User: The target is a bacterial CRISPR-associated protein.

Target sequence: MNLDWLEGFADPYLKTPFGQGVFLGGIILGMVAKYQVNNDDDIDSAPMFKQIMFGKMQRRDLLRHLSRVPELLRAYDIPYNFYVQQLARKAGDLLLQGSGEMGVDGNFVFSVAFLNASEYFWRIFGRPEEEKLEDEERGE

Starting minibinder: SEAVKQFKKEVREIKEKNKDLGKVARLLALFAEILALLKEYQKKVDEDTFQILFDIAVRNVQFN

Modelled complex:
């Protein structure tokens, strides 16, 4: 699990443990949403997407969604269960290290992470076939 | 609605400015520049309009 690339963001919010936890939470929930829809379907149709009030999330909302991740992984038969759970434990540790608030910064961080989750996820764990991993989700 | 139109224009200008960067460098630039723009508009618009701008902003910070 490689999180060093987060240092490339100059944003002060992403330098804090809480801000990093928010970013990872976005990736986790974005991966859930990705597997709730098929192929090239719009992520907007995913139940996870519809449950999130982008721009208006509070800390308690994020933590509530994250606590349900193990159940969602089973319900939707989401692959890479081990990696997602590993990331969820790290996100939880970061979110609990200090006092933090979502606000505009946290919601922006979360939403960007959510909408680009697959790309960030594989930068963390390493893409087995760098060029084609997402394309192979065509059901092959 | 005039604010939304102007915001969209400014977001397009930011994306055009950074179009030739490598994938990661472009994402980092878009993240920083679009967030800064969003915060400037937060001072000028009501909450409902800001939510519209927020939705536009985050969809334009992508690897692609």
């Amino acid at each position: 699990m490689n999180l060093d690339w987060l240092e490339g963001f100059a944003d002060p919010y992403l330098k804090t443990p809480f801000g990093q936890g928010v970013f990872l939470g976005g990736i986790i929930l974005g991966m859930v949403a990705k597997y709730q829809v098929n192929n090239d379907d719009d992520i907007d149709s995913a139940p996870m997407f519809k449950q999130i009030m982008f721009g208006k999330m509070q800390r308690r909302d994020l933590l509530r969604h994250l606590s349900r991740v193990p159940e969602l992984l089973r319900a939707y038969d989401i692959p890479y269960n081990f990696y997602v759970q590993q990331l969820a434990r790290k996100a939880g540790d970061l979110l609990l290290q200090g006092s933090g608030e979502m606000g505009v910064d946290g919601n922006f961080v979360f939403s960007v992470a959510f909408l680009n989750a697959s790309e960030y996820f594989w930068r963390i764990f390493g893409r087995p076939e760098e060029e084609k991993l997402e394309d192979e989700e065509r059901g092959e | 609605s005039e604010a939304v139109k102007q915001f969209k224009k400014e977001v397009r200008e930011i994306k055009e400015k950074n179009k030739d960067l490598g994938k990661v460098a472009r994402l980092l630039a878009l993240f920083a520049e679009i967030l800064a723009l969003l915060k400037e508009y937060q001072k000028k618009v009501d909450e409902d309009t800001f939510q519209i701008l927020f939705d536009i902003a985050v969809r334009n910070v992508q690897f692609n």

Reply: All structures and binding outcomes here are computed predictions, not measurements.

User: What does Ala57Leu+Gln62Asn do to the binder?

Reply: Predicted binding is much weaker, so the starting design remains the baseline. Leu57 gains contact with target Phe108, but binder Val58 loses target Phe108 and Ser111, and Asn62 hardly reaches target Asn116. The larger leucine may displace its neighbour.

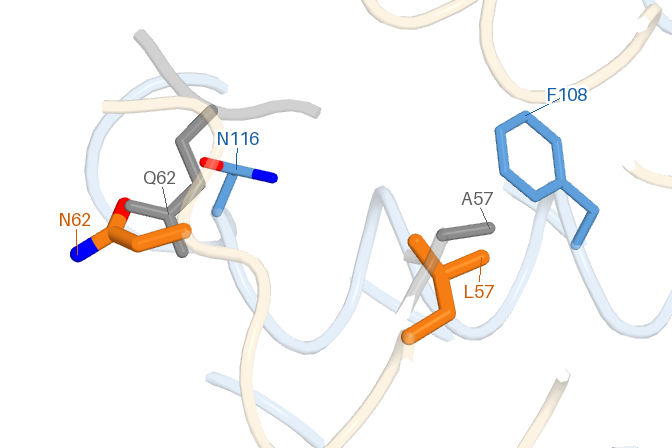
Ala57Leu+Gln62Asn beside target Phe108 and Asn116, with old side chains gray, new ones orange and target residues blue. Here and below, any dashes link polar atoms that lie close in one sampled model; some don't hold up in repeat predictions, and the text doesn't count them.

User: What about Leu28Ile+Gln42Arg+Gln51Glu+Gln62Glu?

Reply: Predicted binding is about the same, and the baseline stays. Ile28 covers target Gly8 and Phe9 as leucine does. Glu51 trades a hydrogen bond to the target backbone for a salt bridge with target Lys56. Arg42 settles against target Val104, while Glu62 eases away from target Asn116.

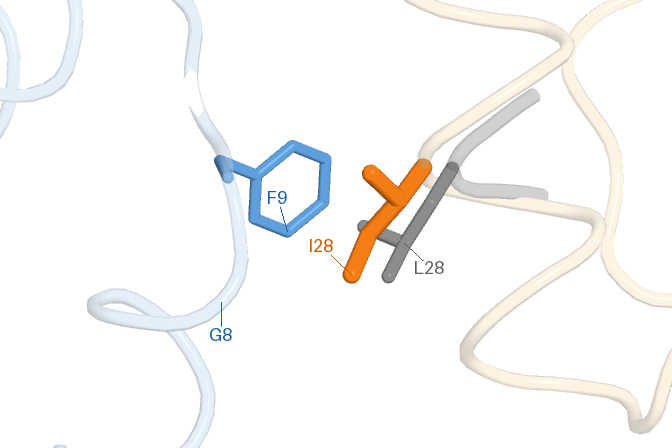
Leu28Ile beside target Gly8 and Phe9.

User: And Val24Glu+Phe63Arg?

Reply: This variant has stronger predicted binding and becomes the baseline. Where valine only grazes target Arg123, Glu24 forms a salt bridge. Arg63 pairs with target Glu119, but gives up phenylalanine's contacts with target Asn116 and Tyr120 and sits near the positive Arg123. Either new charge pair could explain the gain.

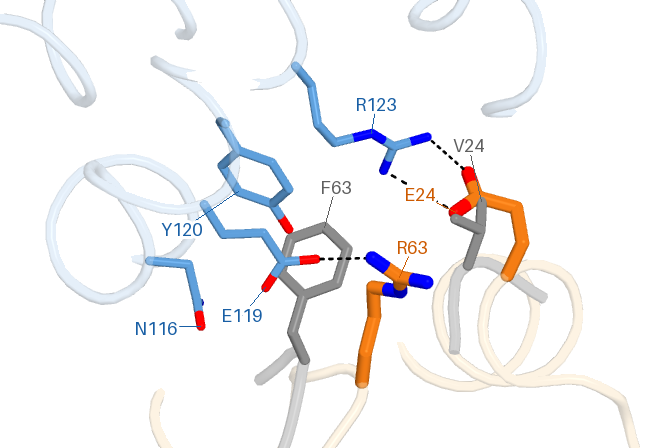
Val24Glu+Phe63Arg with target Asn116, Glu119, Tyr120 and Arg123.

User: How does Glu47Leu+Phe54Trp fare?

Reply: Predicted binding is far weaker, and the binder cannot be placed reliably. In the baseline, Glu47 makes no lasting target contact, while binder Phe54, on helix 3, nestles among target Phe54, Gly55, Asn107, Phe108 and Ser111. Tryptophan may be too large there.

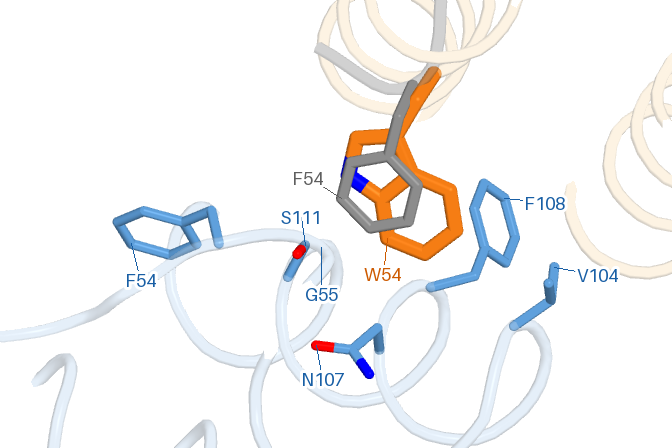
Phe54Trp with target Phe54, Gly55, Asn107, Phe108 and Ser111.

User: What happens with Leu27Ile+Phe31His+Ala32Glu+Arg63Phe?

Reply: Predicted binding is stronger, making this the baseline. On helix 2, His31 keeps a ring against target Phe9 and Phe108 and adds a hydrogen bond to target Asp11, which phenylalanine's ring cannot make. Restored Phe63 regains target Tyr120 and its backbone hydrogen bond to target Asn116, and binder Lys23 now pairs with target Glu119. Ile27 and Glu32 only skim the target. No replacement can be credited alone.

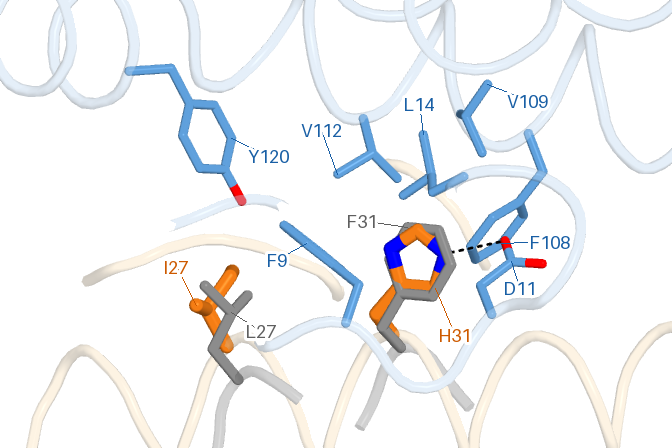
Leu27Ile+Phe31His with target Phe9, Asp11, Phe108 and Tyr120.

User: And Lys23Arg+Ile27Val?

Reply: Predicted binding is essentially unchanged, so neither is kept. Arg23 preserves the positive charge and the salt bridge with target Glu119, and Val27, like isoleucine, only brushes target Tyr120.

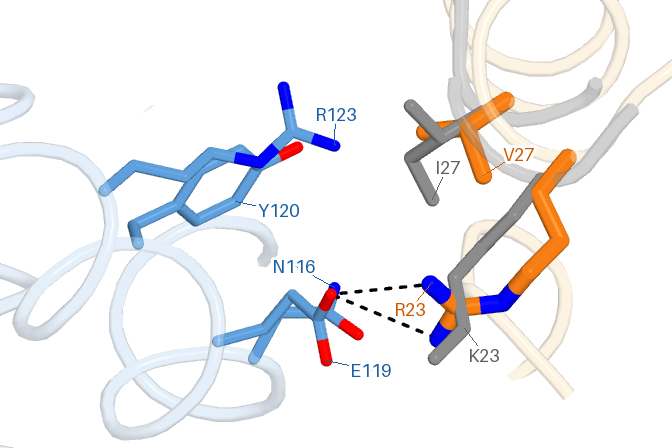
Lys23Arg+Ile27Val near target Glu119 and Tyr120.

User: What about Lys23Glu+Gln51Asp+Phe54Ile+Asp55Asn?

Reply: The prediction is weaker binding. Ile54 retains only target Gly55 from the pocket that the ring fills, and reversing the charge at binder position 23 removes the bridge to target Glu119. A new bridge from Asp51 to target Lys56 apparently cannot compensate. Asn55 stays peripheral.

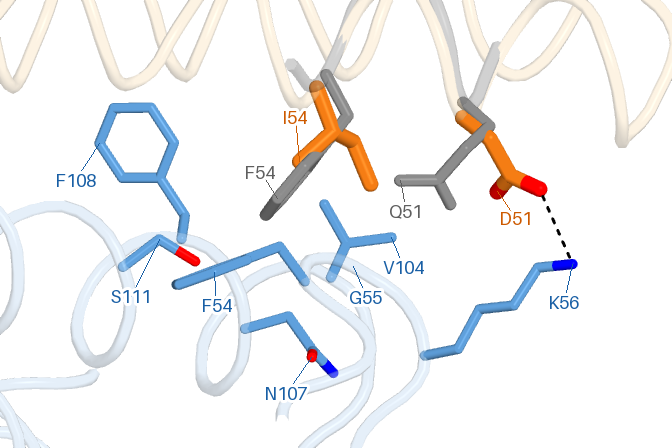
Gln51Asp+Phe54Ile with target Gly55, Lys56 and Phe108.

User: How about Glu32Phe+Leu35Phe+Leu38Met+Val58Ala?

Reply: Binding is predicted to be much weaker. Ala58 keeps target Phe108 but falls short of target Ser111, Val112 and Leu115, which valine covers. Phe32 gains target Ala10, Phe35 adds target Val104 and Asp105, and Met38 stays on Phe108. Extra bulk on helix 2 seems a poor substitute for packing by helix 3.

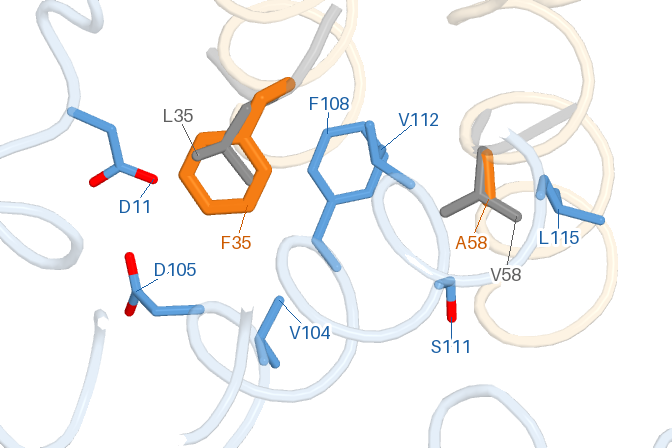
Leu35Phe+Val58Ala with target Asp105, Phe108, Val112 and Leu115.

User: What does Lys39Asn+Phe63Asp do?

Reply: It makes predicted binding far weaker. Neutral Asn39 loses the salt bridge to target Asp105. In the binder's terminal loop, Asp63 abandons the ring's contacts with target Asn116, Tyr120 and Arg123 and puts a negative charge beside target Glu119. Both changes plausibly hurt.

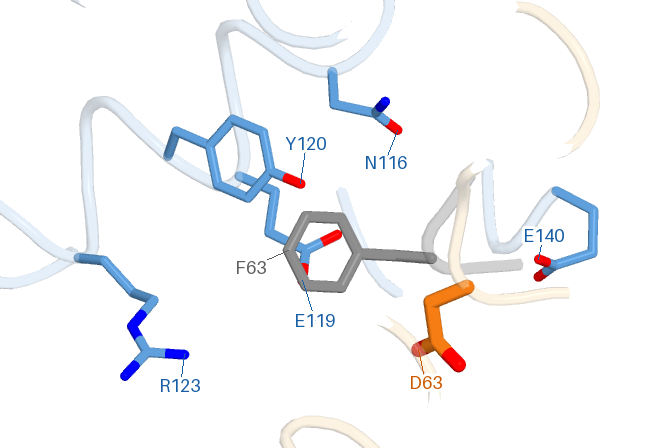
Phe63Asp with target Asn116, Glu119, Tyr120 and Arg123.

User: And Leu35Gln+Lys39Ala+Phe54Tyr+Arg59Ile?

Reply: Much weaker binding is predicted. Gln35 adds a hydrogen bond to target Asp11, and Tyr54 bonds to target Ser111 and nearby backbone. However, Ala39 and Ile59 lose the salt bridges to target Asp105 and Asp44. Burying polar groups costs them their bonds to water, so the additions may repay little of that loss.

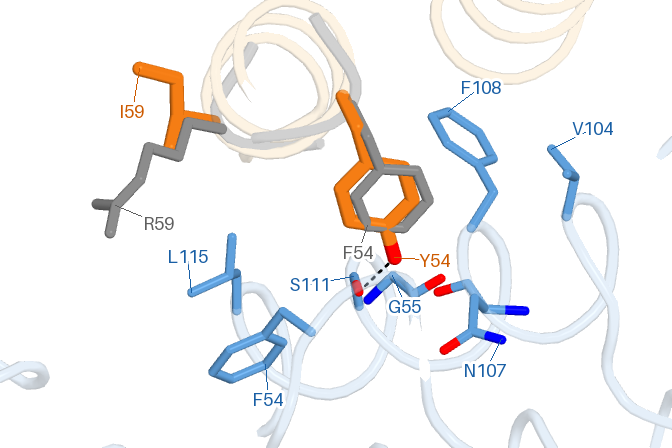
Phe54Tyr+Arg59Ile with target Gly55, Asn107, Ser111 and Leu115.

User: What about Glu24Arg+Phe54Tyr+Ala57Val+Val61Ala?

Reply: Predicted binding is weaker. Arg24 forfeits the bridge to target Arg123, and Ala61 no longer reaches target Val112. Tyr54 again adds hydrogen bonds, but as Val57 meets target Phe108, binder Val58 loses much of its packing. This resembles the Leu57 variant and suggests crowding.

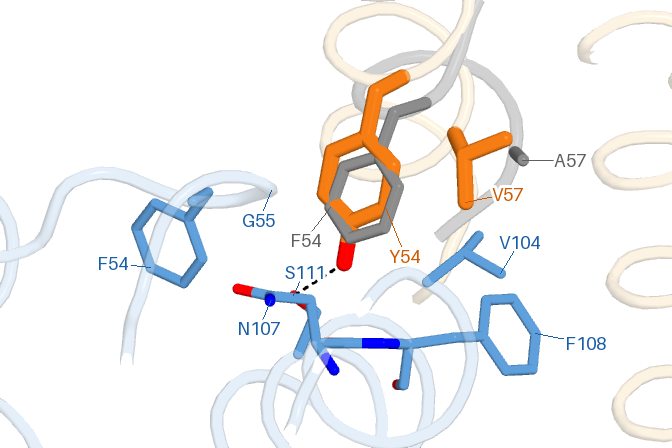
Phe54Tyr+Ala57Val with target Asn107, Phe108 and Ser111.

User: How does His31Ala+Leu35Met+Lys39Arg+Arg59Lys fare?

Reply: Its predicted binding is far weaker. Ala31 loses the ring contacts with target Phe9 and Phe108 and the hydrogen bond to target Asp11. Met35 and Arg39 both reach Asp11, apparently without making up the difference. Lys59, though still positive, fails to hold target Asp44, perhaps lacking arginine's reach.

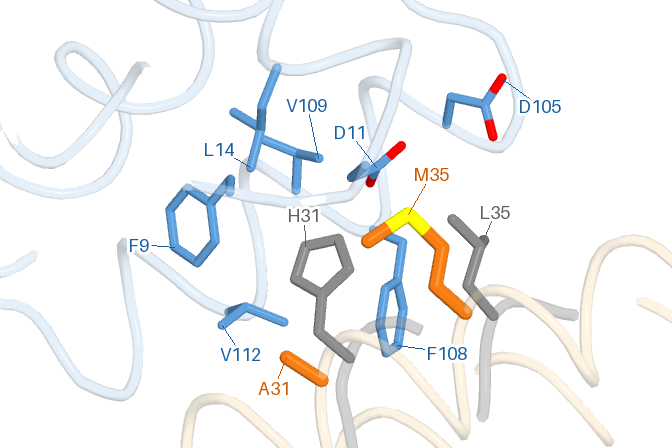
His31Ala+Leu35Met with target Phe9, Asp11, Phe108 and Val109.

User: And Glu24Arg+Ile34Phe+Val61Ile+Phe63Tyr?

Reply: Modelled binding is weaker. Arg24 turns attraction to target Arg123 into likely repulsion, Tyr63 loses contact with that arginine, and binder Lys23 parts from target Glu119. Phe34 keeps target Phe108 and Ile61 gains it, so the disrupted charged patch is the likelier cause.

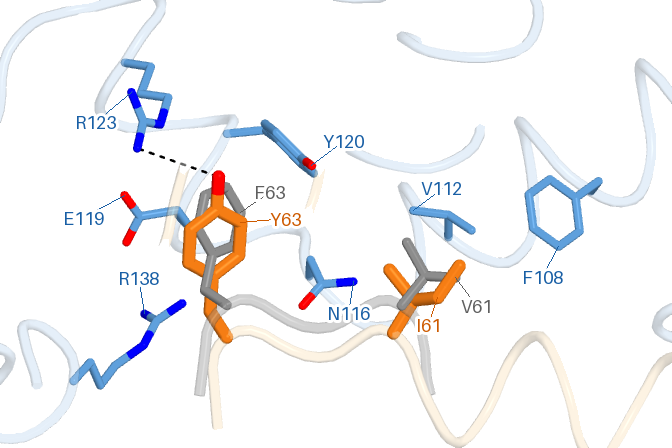
Val61Ile+Phe63Tyr with target Phe108, Val112, Asn116 and Arg123.

User: What happens with Glu24Asp+Val58Gln+Arg59Lys+Phe63Asp?

Reply: Predicted binding comes out weaker. Asp24 preserves the bridge to target Arg123, but Lys59 again loses target Asp44. Gln58 hydrogen-bonds to target Ser111 while leaving the hydrophobic Phe108 and Val112 nearby, and Asp63 keeps only the backbone bond to target Asn116. Lost nonpolar packing probably contributes.

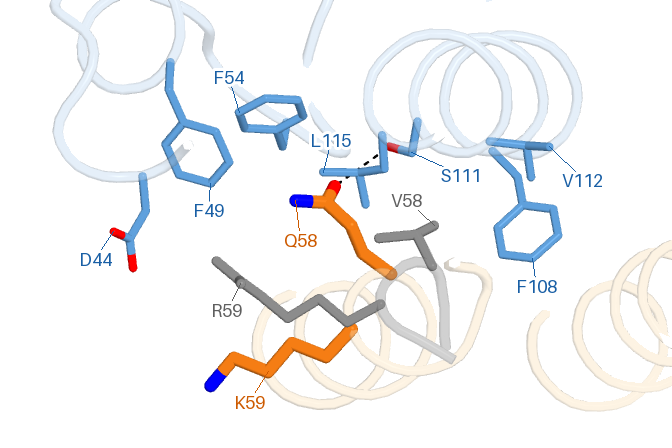
Val58Gln+Arg59Lys with target Asp44, Phe108, Ser111 and Leu115.

User: How about Glu32Tyr+Phe54Tyr+Val58Leu+Gln62Asp?

Reply: Here predicted binding is much weaker. Leu58 loses target Phe108 and Val112, and binder Ile34 and Lys23 also lose their target partners. Tyr32 gains target Ala10, Tyr54 adds hydrogen bonds, and Asp62 remains marginal. The larger side chains on helix 3 may shift how the binder sits.

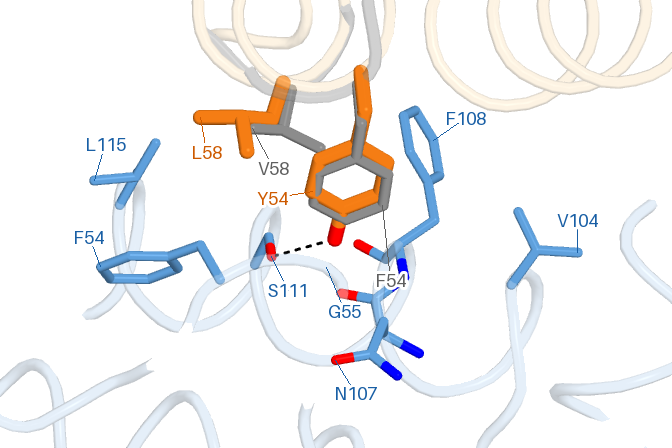
Phe54Tyr+Val58Leu with target Asn107, Phe108, Ser111 and Leu115.

User: And Lys23Pro+His31Tyr+Val58Ile+Gln62Lys?

Reply: Predicted binding is comparable, and the baseline stands. Tyr31 keeps the hydrogen bond to target Asp11 and adds target Leu14 and Val112. Ile58, branched like valine, retains target Phe108, Ser111 and Leu115, and Lys62 stays at the edge. Pro23 loses the bridge to target Glu119, which is either dispensable or offset here.

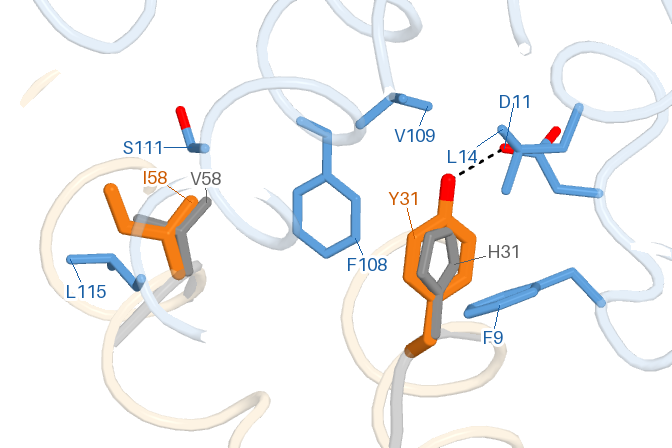
His31Tyr+Val58Ile with target Asp11, Leu14, Phe108 and Leu115.

User: What about Glu24Asp+Phe54Trp+Ala57Tyr+Phe63Tyr?

Reply: Predicted binding is far weaker, with no trustworthy bound structure to explain it. The other Trp54 variant behaves likewise, suggesting that tryptophan overfills the pocket beside target Phe108. Tyr57 could add to the crowding.

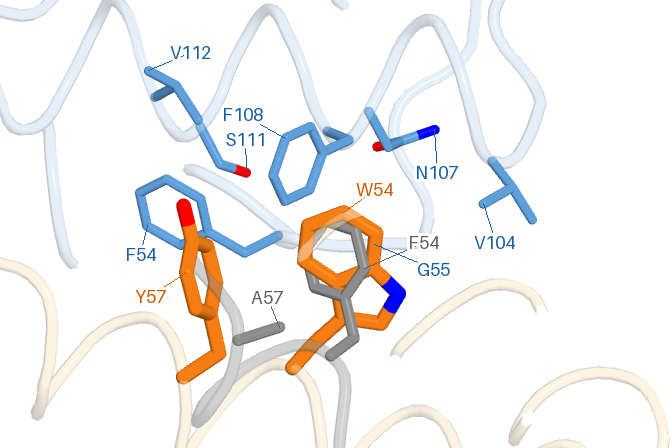
Phe54Trp+Ala57Tyr with target Gly55, Asn107, Phe108 and Ser111.

User: What does His31Tyr+Val61His do?

Reply: It gives weaker predicted binding. Tyr31 makes the same contacts as in the earlier, tolerated variant, which casts suspicion on His61. Yet His61 keeps valine's contacts and adds a hydrogen bond to target Tyr120. Binder Val58 does lose target Val112, but the contacts offer no clear explanation.

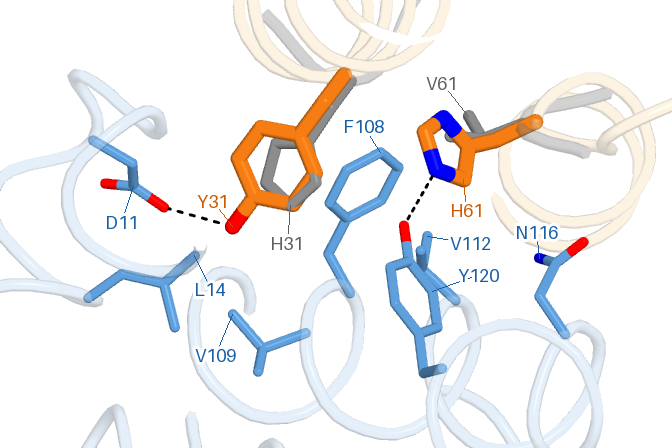
His31Tyr+Val61His with target Asp11, Val112, Asn116 and Tyr120.

User: Which design is best overall?

Reply: The baseline carrying Val24Glu+Leu27Ile+Phe31His+Ala32Glu, whose predicted binding is much stronger than the starting design's.

Its sequence: SEAVKQFKKEVREIKEKNKDLGKEARILALHEEILALLKEYQKKVDEDTFQILFDIAVRNVQFN

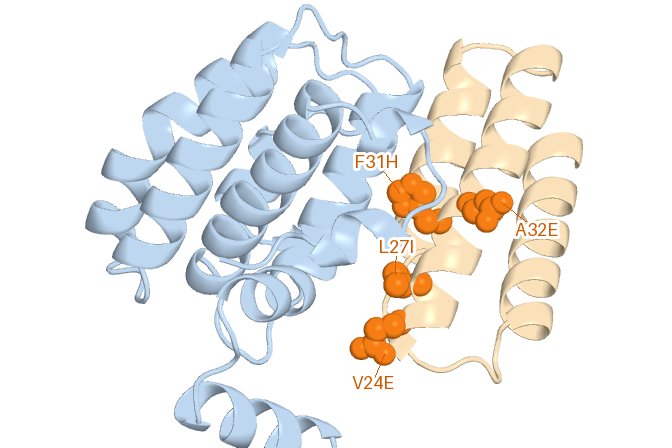
The final complex, with the target pale blue, the binder pale orange and side chains that differ from the start as orange spheres.

User: What does this target want from a binder?

Reply: The predictions favor a closely fitted hydrophobic centre, with binder Ile34, Leu35, Leu38, Phe54 and Val58 around target Phe108. They prefer phenylalanine at binder position 54 and valine, or perhaps isoleucine, at 58. Position 31 suits a ring that can hydrogen-bond to target Asp11. In the terminal loop, Val61 and Phe63 supply packing while their backbones bond to target Asn116.

Around that centre they favor complementary charges: an acid at binder position 24 for target Arg123, Lys39 for target Asp105, Arg59 for target Asp44 and, less critically, a positive residue at 23 for target Glu119.

Because replacements come in groups, individual effects are inferred. Still, the predictions argue against enlarging binder positions 54 or 57, shrinking 31 or 58 to alanine, and placing arginine at 24 or aspartate at 63. Extra hydrogen bonds do not appear to make up for losing central packing and the surrounding salt bridges.